A minibinder against a Bacillus CheW-like domain

The surface this binder covers, on a CheW-like domain-containing protein from Bacillus, is assembled from strands, a long loop and a short helix, with charged side chains scattered among nonpolar ones. The binder is a helical protein of 68 residues. Every structure and binding outcome described here comes from prediction, and none from measurement.

Target sequence: MENQHAILFQVNQEEFGVGIRYIQAIERMGNLKEISGLPKEVRGITNIRGEMIPVIDAGVILHHQPLSINEKSKLLIFSSNTGPAGLLVTEAKEMIEINEDDIKPFHLQADEFSGVLERNGQLIIQLNPDVIVQKIEGFEHISDQFEAEETAAG

Starting binder: QDEFFKEFLGDEKLFKAFLRVFRVKLIYLFPDEGNDDKIKKILKIAEDLWKQGKHEETKKFILYYFNQ

The two are predicted to dock like this:
Amino acid sequence: MENQHAILFQVNQEEFGVGIRYIQAIERMGNLKEISGLPKEVRGITNIRGEMIPVIDAGVILHHQPLSINEKSKLLIFSSNTGPAGLLVTEAKEMIEINEDDIKPFHLQADEFSGVLERNGQLIIQLNPDVIVQKIEGFEHISDQFEAEETAAG
Amino acid sequence: QDEFFKEFLGDEKLFKAFLRVFRVKLIYLFPDEGNDDKIKKILKIAEDLWKQGKHEETKKFILYYFNQ
């Protein structure tokens, strides 16, 4: 059986999970550069190890409200079709071992959620970052928008 | 879909977790921040129907939004 692990994280007071196979890195939130015309889910662009990546606000997606950024804030870095992207969360917590048989899929048009997992008497909703990105209109154009703004400023 | 609703409407923990998923769908449907009160009212209606044991009505109410 393929070994399964998930990273637990919080968005405000709610706990979620994401399969570790999606995650390239967990980073501190750095300087955020805002640019014109970004989707409402995207806070801006940040530099991670020389690479400019878009920052998606999980609070906007999950709770309709931008997250406060503080010393606990983290970026969950994952791959997207247009390069790495970061999911801004309230706090990154532990990595846990999961059993696929314990995940209950929703079977609805809510595929940004892989399903729900029960652990230690609590239910943890699992996110699918690929689908989250797919549902953000204009996400694929953000790199071009950033390059255009940098050229105009230069 | 019928199997999903039997399971998620029949267990309080699962239904409560599903309401968190339903909230996200409603945010997608009503993305303006002025709709937060509407979203809360929709979620409350679904929860109240469920608490009254009206599972078929709860299912139909929820599916109306997922079929948008």
């Amino acid at each position: 059986m393929e070994n399964q692990h998930a990273i637990l994280f919080q968005v405000n007071q709610e706990e979620f999970g994401v399969g570790i196979r999606y995650i390239q890195a967990i980073e501190r939130m750095g300087n955020l550069k805002e640019i014109s015309g970004l989707p409402k889910e995207v806070r801006g662009i940040t530099n991670i190890r020389g690479e400019m990546i878009p920052v998606i606000d999980a609070g906007v997606i999950l709770h309709h409200q931008p997250l406060s950024i503080n010393e606990k804030s983290k970026l969950l870095i994952f791959s997207s079709n247009t390069g790495p992207a970061g999911l801004l969360v309230t706090e990154a917590k532990e990595m846990i071992e999961i059993n696929e048989d314990d995940i209950k899929p929703f079977h609805l048009q809510a595929d940004e959620f892989s399903g729900v997992l029960e652990r230690n008497g609590q239910l943890i909703i699992q996110l699918n970052p690929d689908v989250i990105v797919q549902k953000i209109e204009g996400f694929e154009h953000i790199s071009d928008q950033f390059e255009a703004e940098e050229t105009a400023a230069g | 879909q019928d199997e999903f609703f039997k399971e998620f409407l029949g267990d309080e923990k699962l239904f409560k977790a599903f309401l968190r998923v339903f909230r996200v769908k409603l945010i997608y449907l009503f993305p303006d921040e002025g709709n937060d009160d509407k979203i809360k009212k929709i979620l409350k209606i679904a929860e109240d129907l469920w608490k009254q044991g009206k599972h078929e009505e709860t299912k139909k109410f929820i599916l109306y939004y997922f079929n948008q």

At the start, the binder's first helix lies against the target loop bearing K104, F106 and L108. Its second helix runs from the target's strand residues L123 and I125, past E14 and F113, to L62, H63 and H64. Each round makes one or more substitutions in the baseline, the best design so far, and only a variant that ranks higher replaces it.

Round 1. Relative to the baseline, K13M with I39S makes the predicted interaction with the target weaker. Binder K13, in helix 2, hydrogen-bonds to the backbone of target G121 and rests on L123, while binder I39, in helix 3, only grazes target H64. Methionine cannot donate that bond, and serine may loosen the binder's own packing, but the variant cannot be placed reliably and the effects are not separable. Neither substitution is kept.

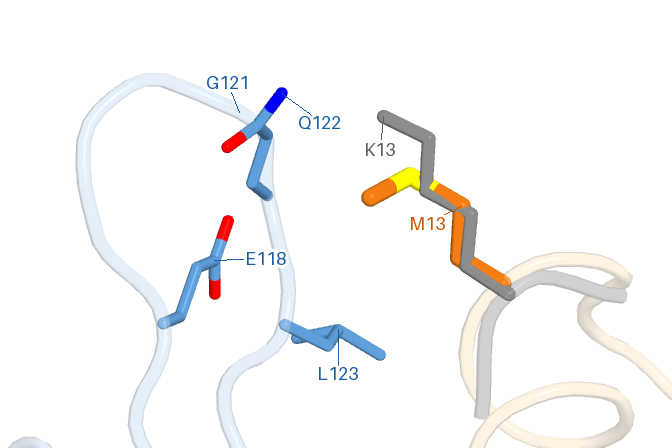
K13M beside target E118, G121, Q122 and L123, with the old side chain gray, the new one orange and the target's residues blue. Only one of the repeated predictions is pictured each time, with dashes for its possible hydrogen bonds; some don't hold up in repeat predictions, and the text doesn't count them.

Round 2. The computed outcome of R23G for engagement of the target is a loss. From helix 2, the arginine forms a salt bridge with target E14 and hydrogen bonds to H63 and the backbone of L62. Glycine offers none of this chemistry and may also destabilize the helix. The variant's position on the target is uncertain, and R23 stays.

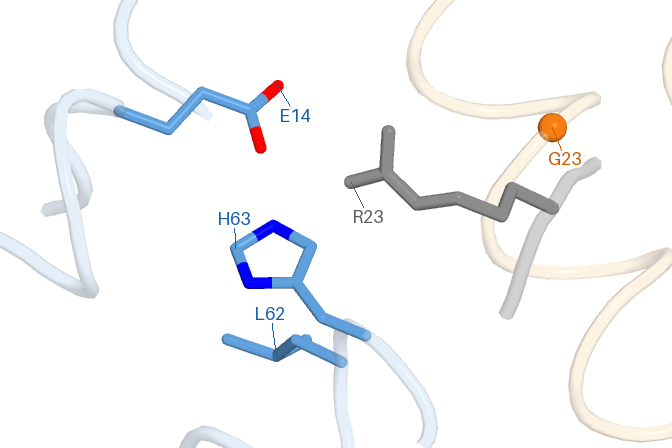
R23G with target E14, L62 and H63.

Round 3. Given K13F, binding is expected to diminish. The phenylalanine lies against target G121 and L123, but the hydrogen bond to the G121 backbone is gone. Nonpolar contact appears to be poor compensation for that bond, and the lysine is retained.

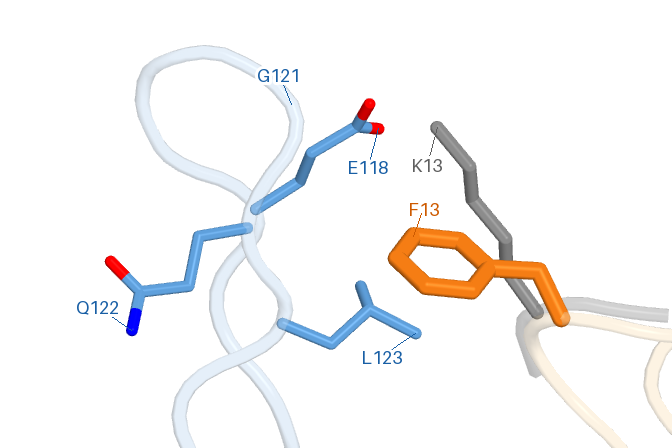
K13F near target E118, G121, Q122 and L123.

Round 4. After L14I and F18R, the binder shows a large loss in predicted affinity. In the baseline, these helix 2 residues cover target K104 and L123 (from L14) and F106 and L108 (from F18). A charge beside those nonpolar loop residues could be costly, as could a β-branched side chain in the helix. No dependable complex emerges to distinguish these explanations, and the pair is dropped.

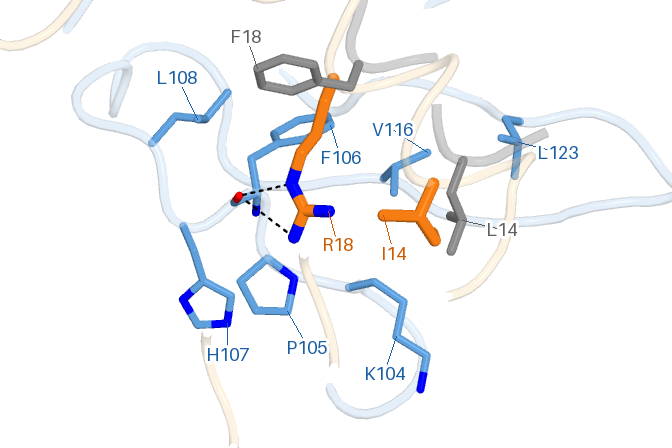
L14I and F18R with target K104, F106, L108 and L123.

Round 5. In silico, the R20V variant's affinity improves greatly over the baseline. Binder R20, in helix 2, makes a salt bridge with target E14, bonds to the E15 backbone and touches I125. Valine gives up the polar contacts and settles against target F16 and I125, suggesting that this strand surface prefers a compact hydrophobic partner. Binder A17 takes over from V21 in touching I125, and binder Q1 leaves target L108. R20V enters the baseline.

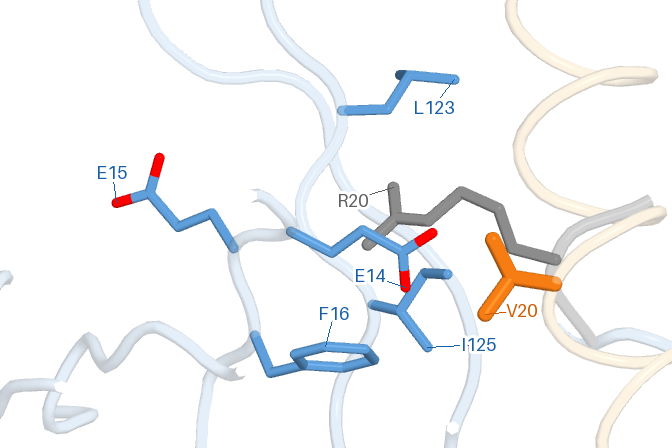
R20V among target E14, E15, F16 and I125.

Round 6. In this binder, F18S leaves predicted binding about the same. The phenylalanine leans on target F106 and L108, whereas serine scarcely reaches F106. The ring apparently contributes less than its contacts would suggest. The baseline keeps F18.

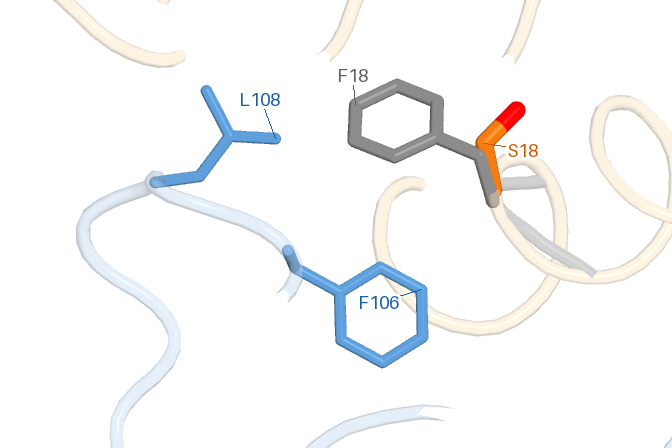
F18S opposite target F106 and L108.

Round 7. Relative to the baseline, K13V makes the modelled interaction weaker. Valine still meets target L123, which binder A17 now touches too, but it cannot bond to the G121 backbone. As with phenylalanine, the likely cost is the missing hydrogen-bond donor, and K13 remains.

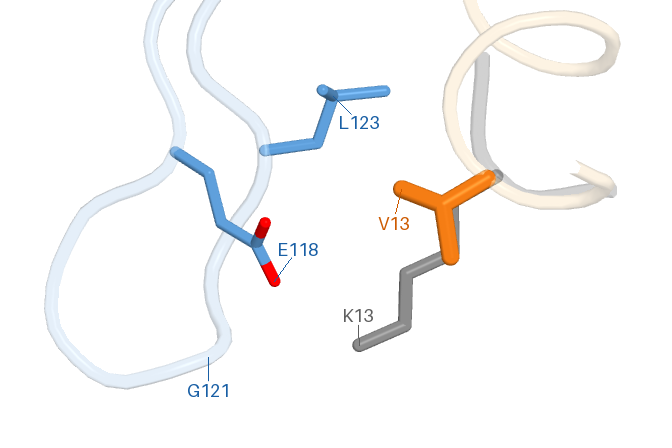
K13V with target E118, G121 and L123.

Round 8. The computed outcome of E33A with D36L is essentially no change in engagement. In helix 3, position 33 only brushes target H64 before and after, while position 36 trades a hydrogen bond to H64 for glancing contact with H63, H64 and Q65. The backbones of binder F30 and D32 gain bonds to H64, perhaps in compensation, although binder P31 loses its bond to target K40. Neither substitution is carried forward.

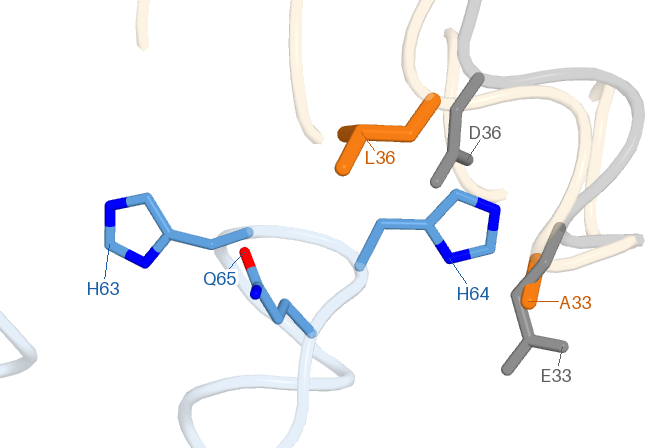
E33A and D36L beside target H63, H64 and Q65.

Round 9. Given R23Q, binding is expected to be greatly diminished. Glutamine can form hydrogen bonds and suits a helix, but it lacks the charge to pair with target E14 and may be too short to reach L62 and H63 as well. No trustworthy arrangement is predicted, so a need for arginine's charge and length is an inference. The baseline stands.

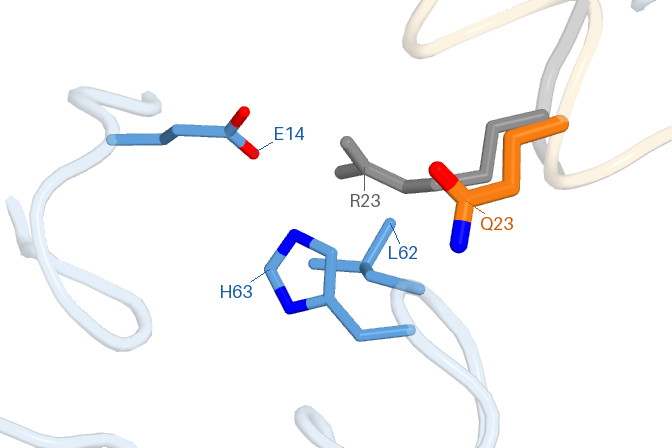
R23Q near target E14, L62 and H63.

Round 10. After V21F and V24S, the binder shows a steep loss in predicted affinity. In the middle of helix 2, V21 fits against target F106 and F113, and V24 against L62, E112 and F113. Phenylalanine may crowd the first site and serine may leave the second poorly covered, but the variant has no well-defined placement and neither change is tested alone. Both valines stay.

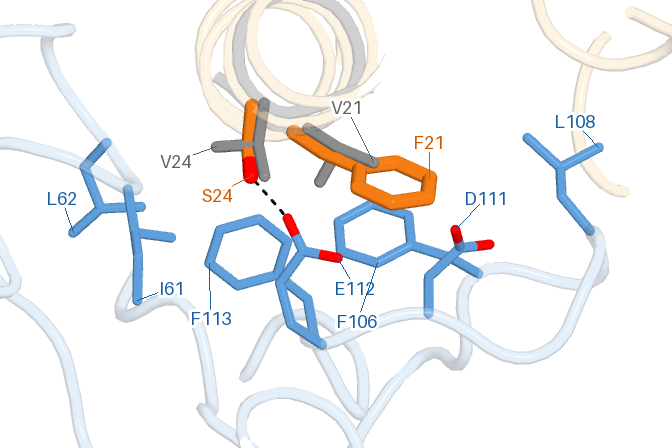
V21F and V24S with target L62, F106, E112 and F113.

Round 11. In silico, the affinity of the variant carrying L14K and A17E declines sharply. Binder L14 contacts target K104 and L123, and binder A17 sits on I125. The pair would bring charges onto nonpolar strand residues and set a lysine near target K104. Either could explain the result, though the bound geometry is unresolved. Both are discarded.

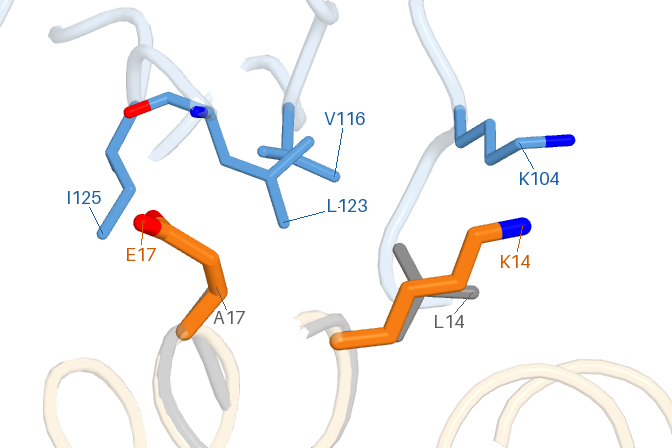
L14K and A17E, laid onto the earlier design's pose, with target K104, V116, L123 and I125.

Round 12. In this binder, F8P with R23H greatly reduces predicted binding. Binder F8, in helix 1, nestles against target K104, F106 and V116, whereas proline makes no lasting contact and may distort the helix. Histidine at 23 still touches target H63 but loses the arginine's salt bridge and hydrogen bonds. Binder F4 also shifts from target L108 to V116, and binder A17 reaches F106. Both substitutions plausibly contribute, and neither is kept.

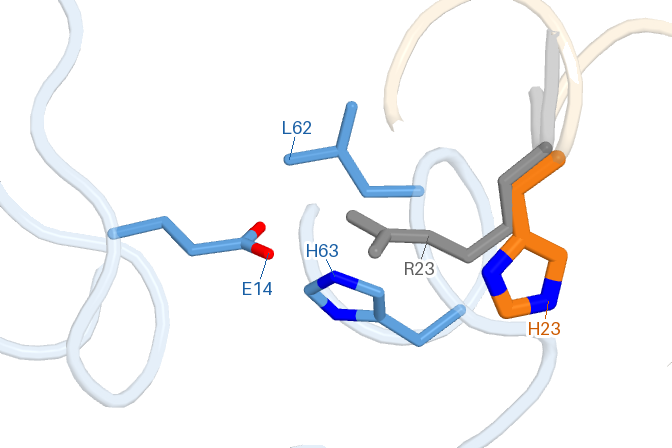
R23H beside target E14, L62 and H63.

Round 13. Relative to the baseline, D32N makes the predicted interaction neither stronger nor weaker. The aspartate, in a binder loop, skims target K40 and H64, and asparagine skims only H64. Charge seems to matter little at this peripheral position, and the baseline is unchanged.

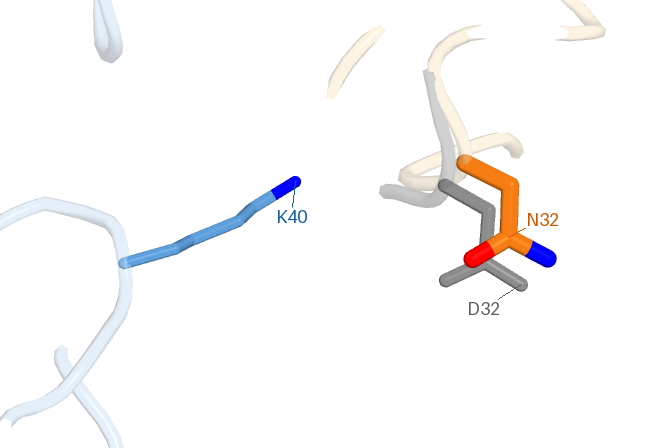
D32N near target K40.

Round 14. The computed outcome of F4S with P31Y is no appreciable change in engagement. In helix 1, F4 spans target F106, H107 and L108, of which serine retains only H107. At loop position 31, backbone hydrogen bonds to target K40 and H64 give way to tyrosine packing against K40, V60 and H64. Binder A17 also gains target F106. The effects may be small or may cancel, and the pair is set aside.

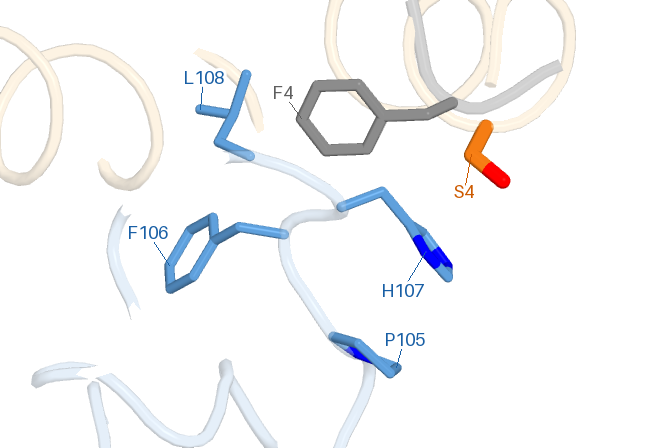
F4S along target P105, F106, H107 and L108.

Round 15. Given F18L, binding is expected to improve. Leucine makes only faint contact with target F106 and L108, where phenylalanine lies closer, so the contacts do not explain the gain. Since serine is neutral here, smaller size alone seems insufficient, and leucine's preference for helices may help. F18L joins the baseline.

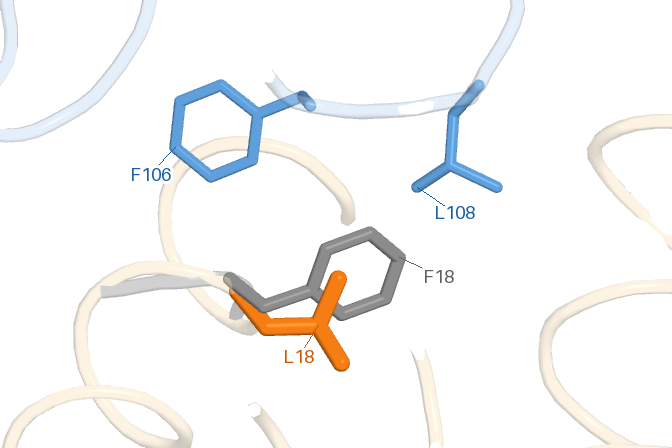
F18L opposite target F106 and L108.

Round 16. After Y28H, the binder shows parity with the baseline in predicted affinity. The tyrosine, late in helix 2, has no persistent partner on the target, and histidine comes just within reach of E112 and K135. Such light contact seems to add little, and Y28 stays in the baseline.

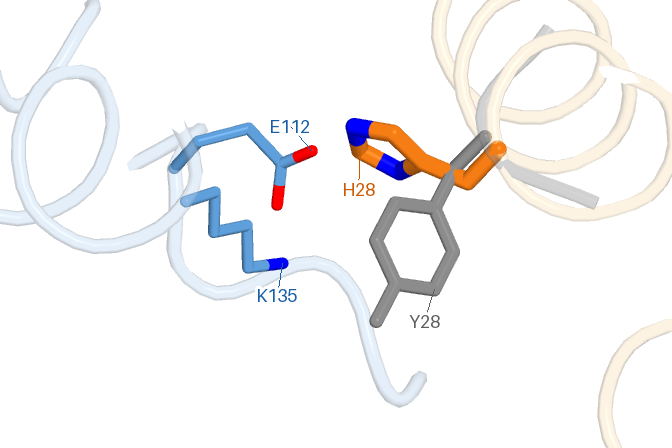
Y28H near target E112 and K135.

Round 17. In silico, the D36N variant's affinity is on par with the baseline. Asparagine, like aspartate, rests against target H64 and hydrogen-bonds to it, so the contact appears not to need a negative charge. D36 is retained.

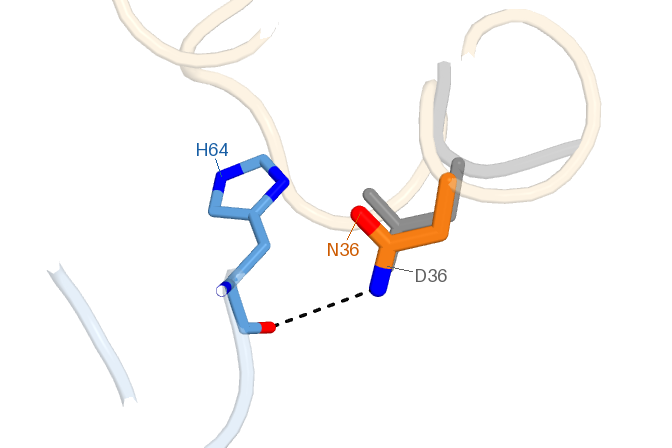
D36N beside target H64.

Round 18. In this binder, A17V with D36N does not appreciably alter predicted binding. Valine extends the alanine's contact with target I125 to F106, V116 and L123, while N36 preserves the bond to target H64. Binder F8 also picks up target K104, and binder V24 picks up E112. Broader contact does not by itself raise a design's rank, and the pair is not adopted.

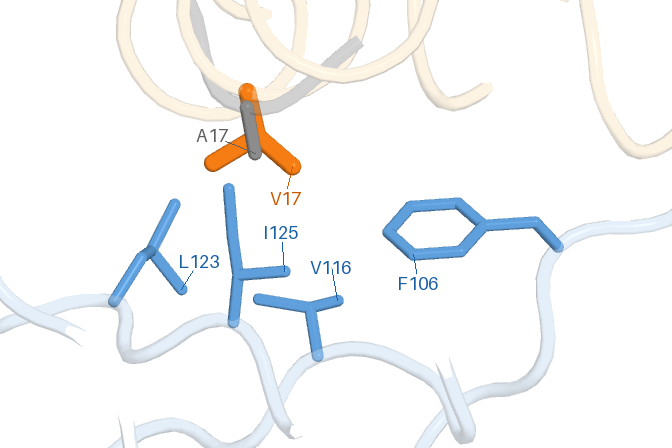
A17V among target F106, V116, L123 and I125.

Round 19. Relative to the baseline, Y28H with I45K makes the predicted interaction stronger. Unlike the tyrosine, H28 here hydrogen-bonds to target E112 and lies against K135. Binder F8 gains target K104, and binder A17 gains F106. Position 45, in helix 3, has no stable target contact as either residue. Because Y28H alone is neutral, I45K seems to act indirectly, by itself or together with the histidine. Both are carried forward.

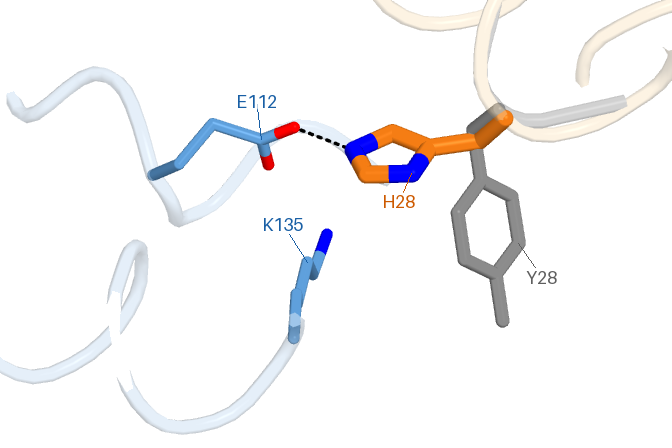
Y28H with target E112 and K135.

The best design of the series is that of round 19, which carries F18L, R20V, Y28H and I45K. It ranks far above the start, and its interface is predicted with confidence.

Final binder: QDEFFKEFLGDEKLFKALLVVFRVKLIHLFPDEGNDDKIKKILKKAEDLWKQGKHEETKKFILYYFNQ

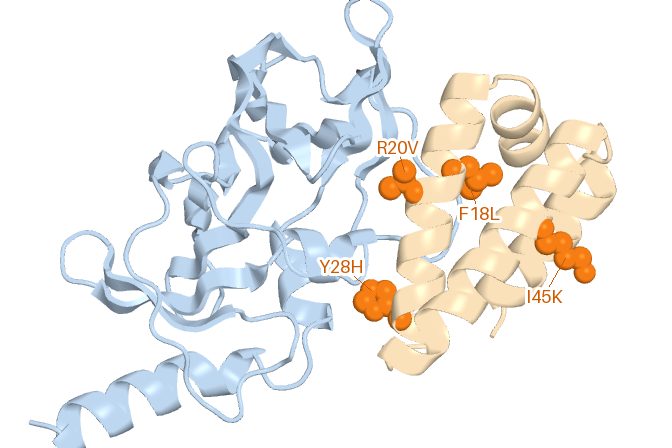
The whole final complex, with the target pale blue, the binder pale orange and the side chains that differ from the start as orange spheres.

Against this target, the predictions favor a second helix with a face of modestly sized nonpolar side chains. The clearest preference is for valine over arginine at binder position 20, against target F16 and I125. Binder L14, A17, V21 and V24 continue that face across target L123, F106, F113 and L62, with F8 contributing from helix 1. Position 17 tolerates valine, and leucine ranks best of the residues tried at 18.

The predictions also favor long, positively charged hydrogen-bond donors at binder positions 13 and 23: lysine for the backbone of target G121, and arginine for E14, L62 and H63. Histidine at 28, facing target E112, is favored in company with K45. Binder positions 4, 31, 32, 33 and 36 accept the substitutions tried with little net effect.

The changes to avoid are nonpolar replacements for K13 and shorter replacements for R23. On the less specific evidence of paired substitutions, the predictions also disfavor charges at 14, 17 and 18, a bulky ring at 21 combined with serine at 24, and proline at 8.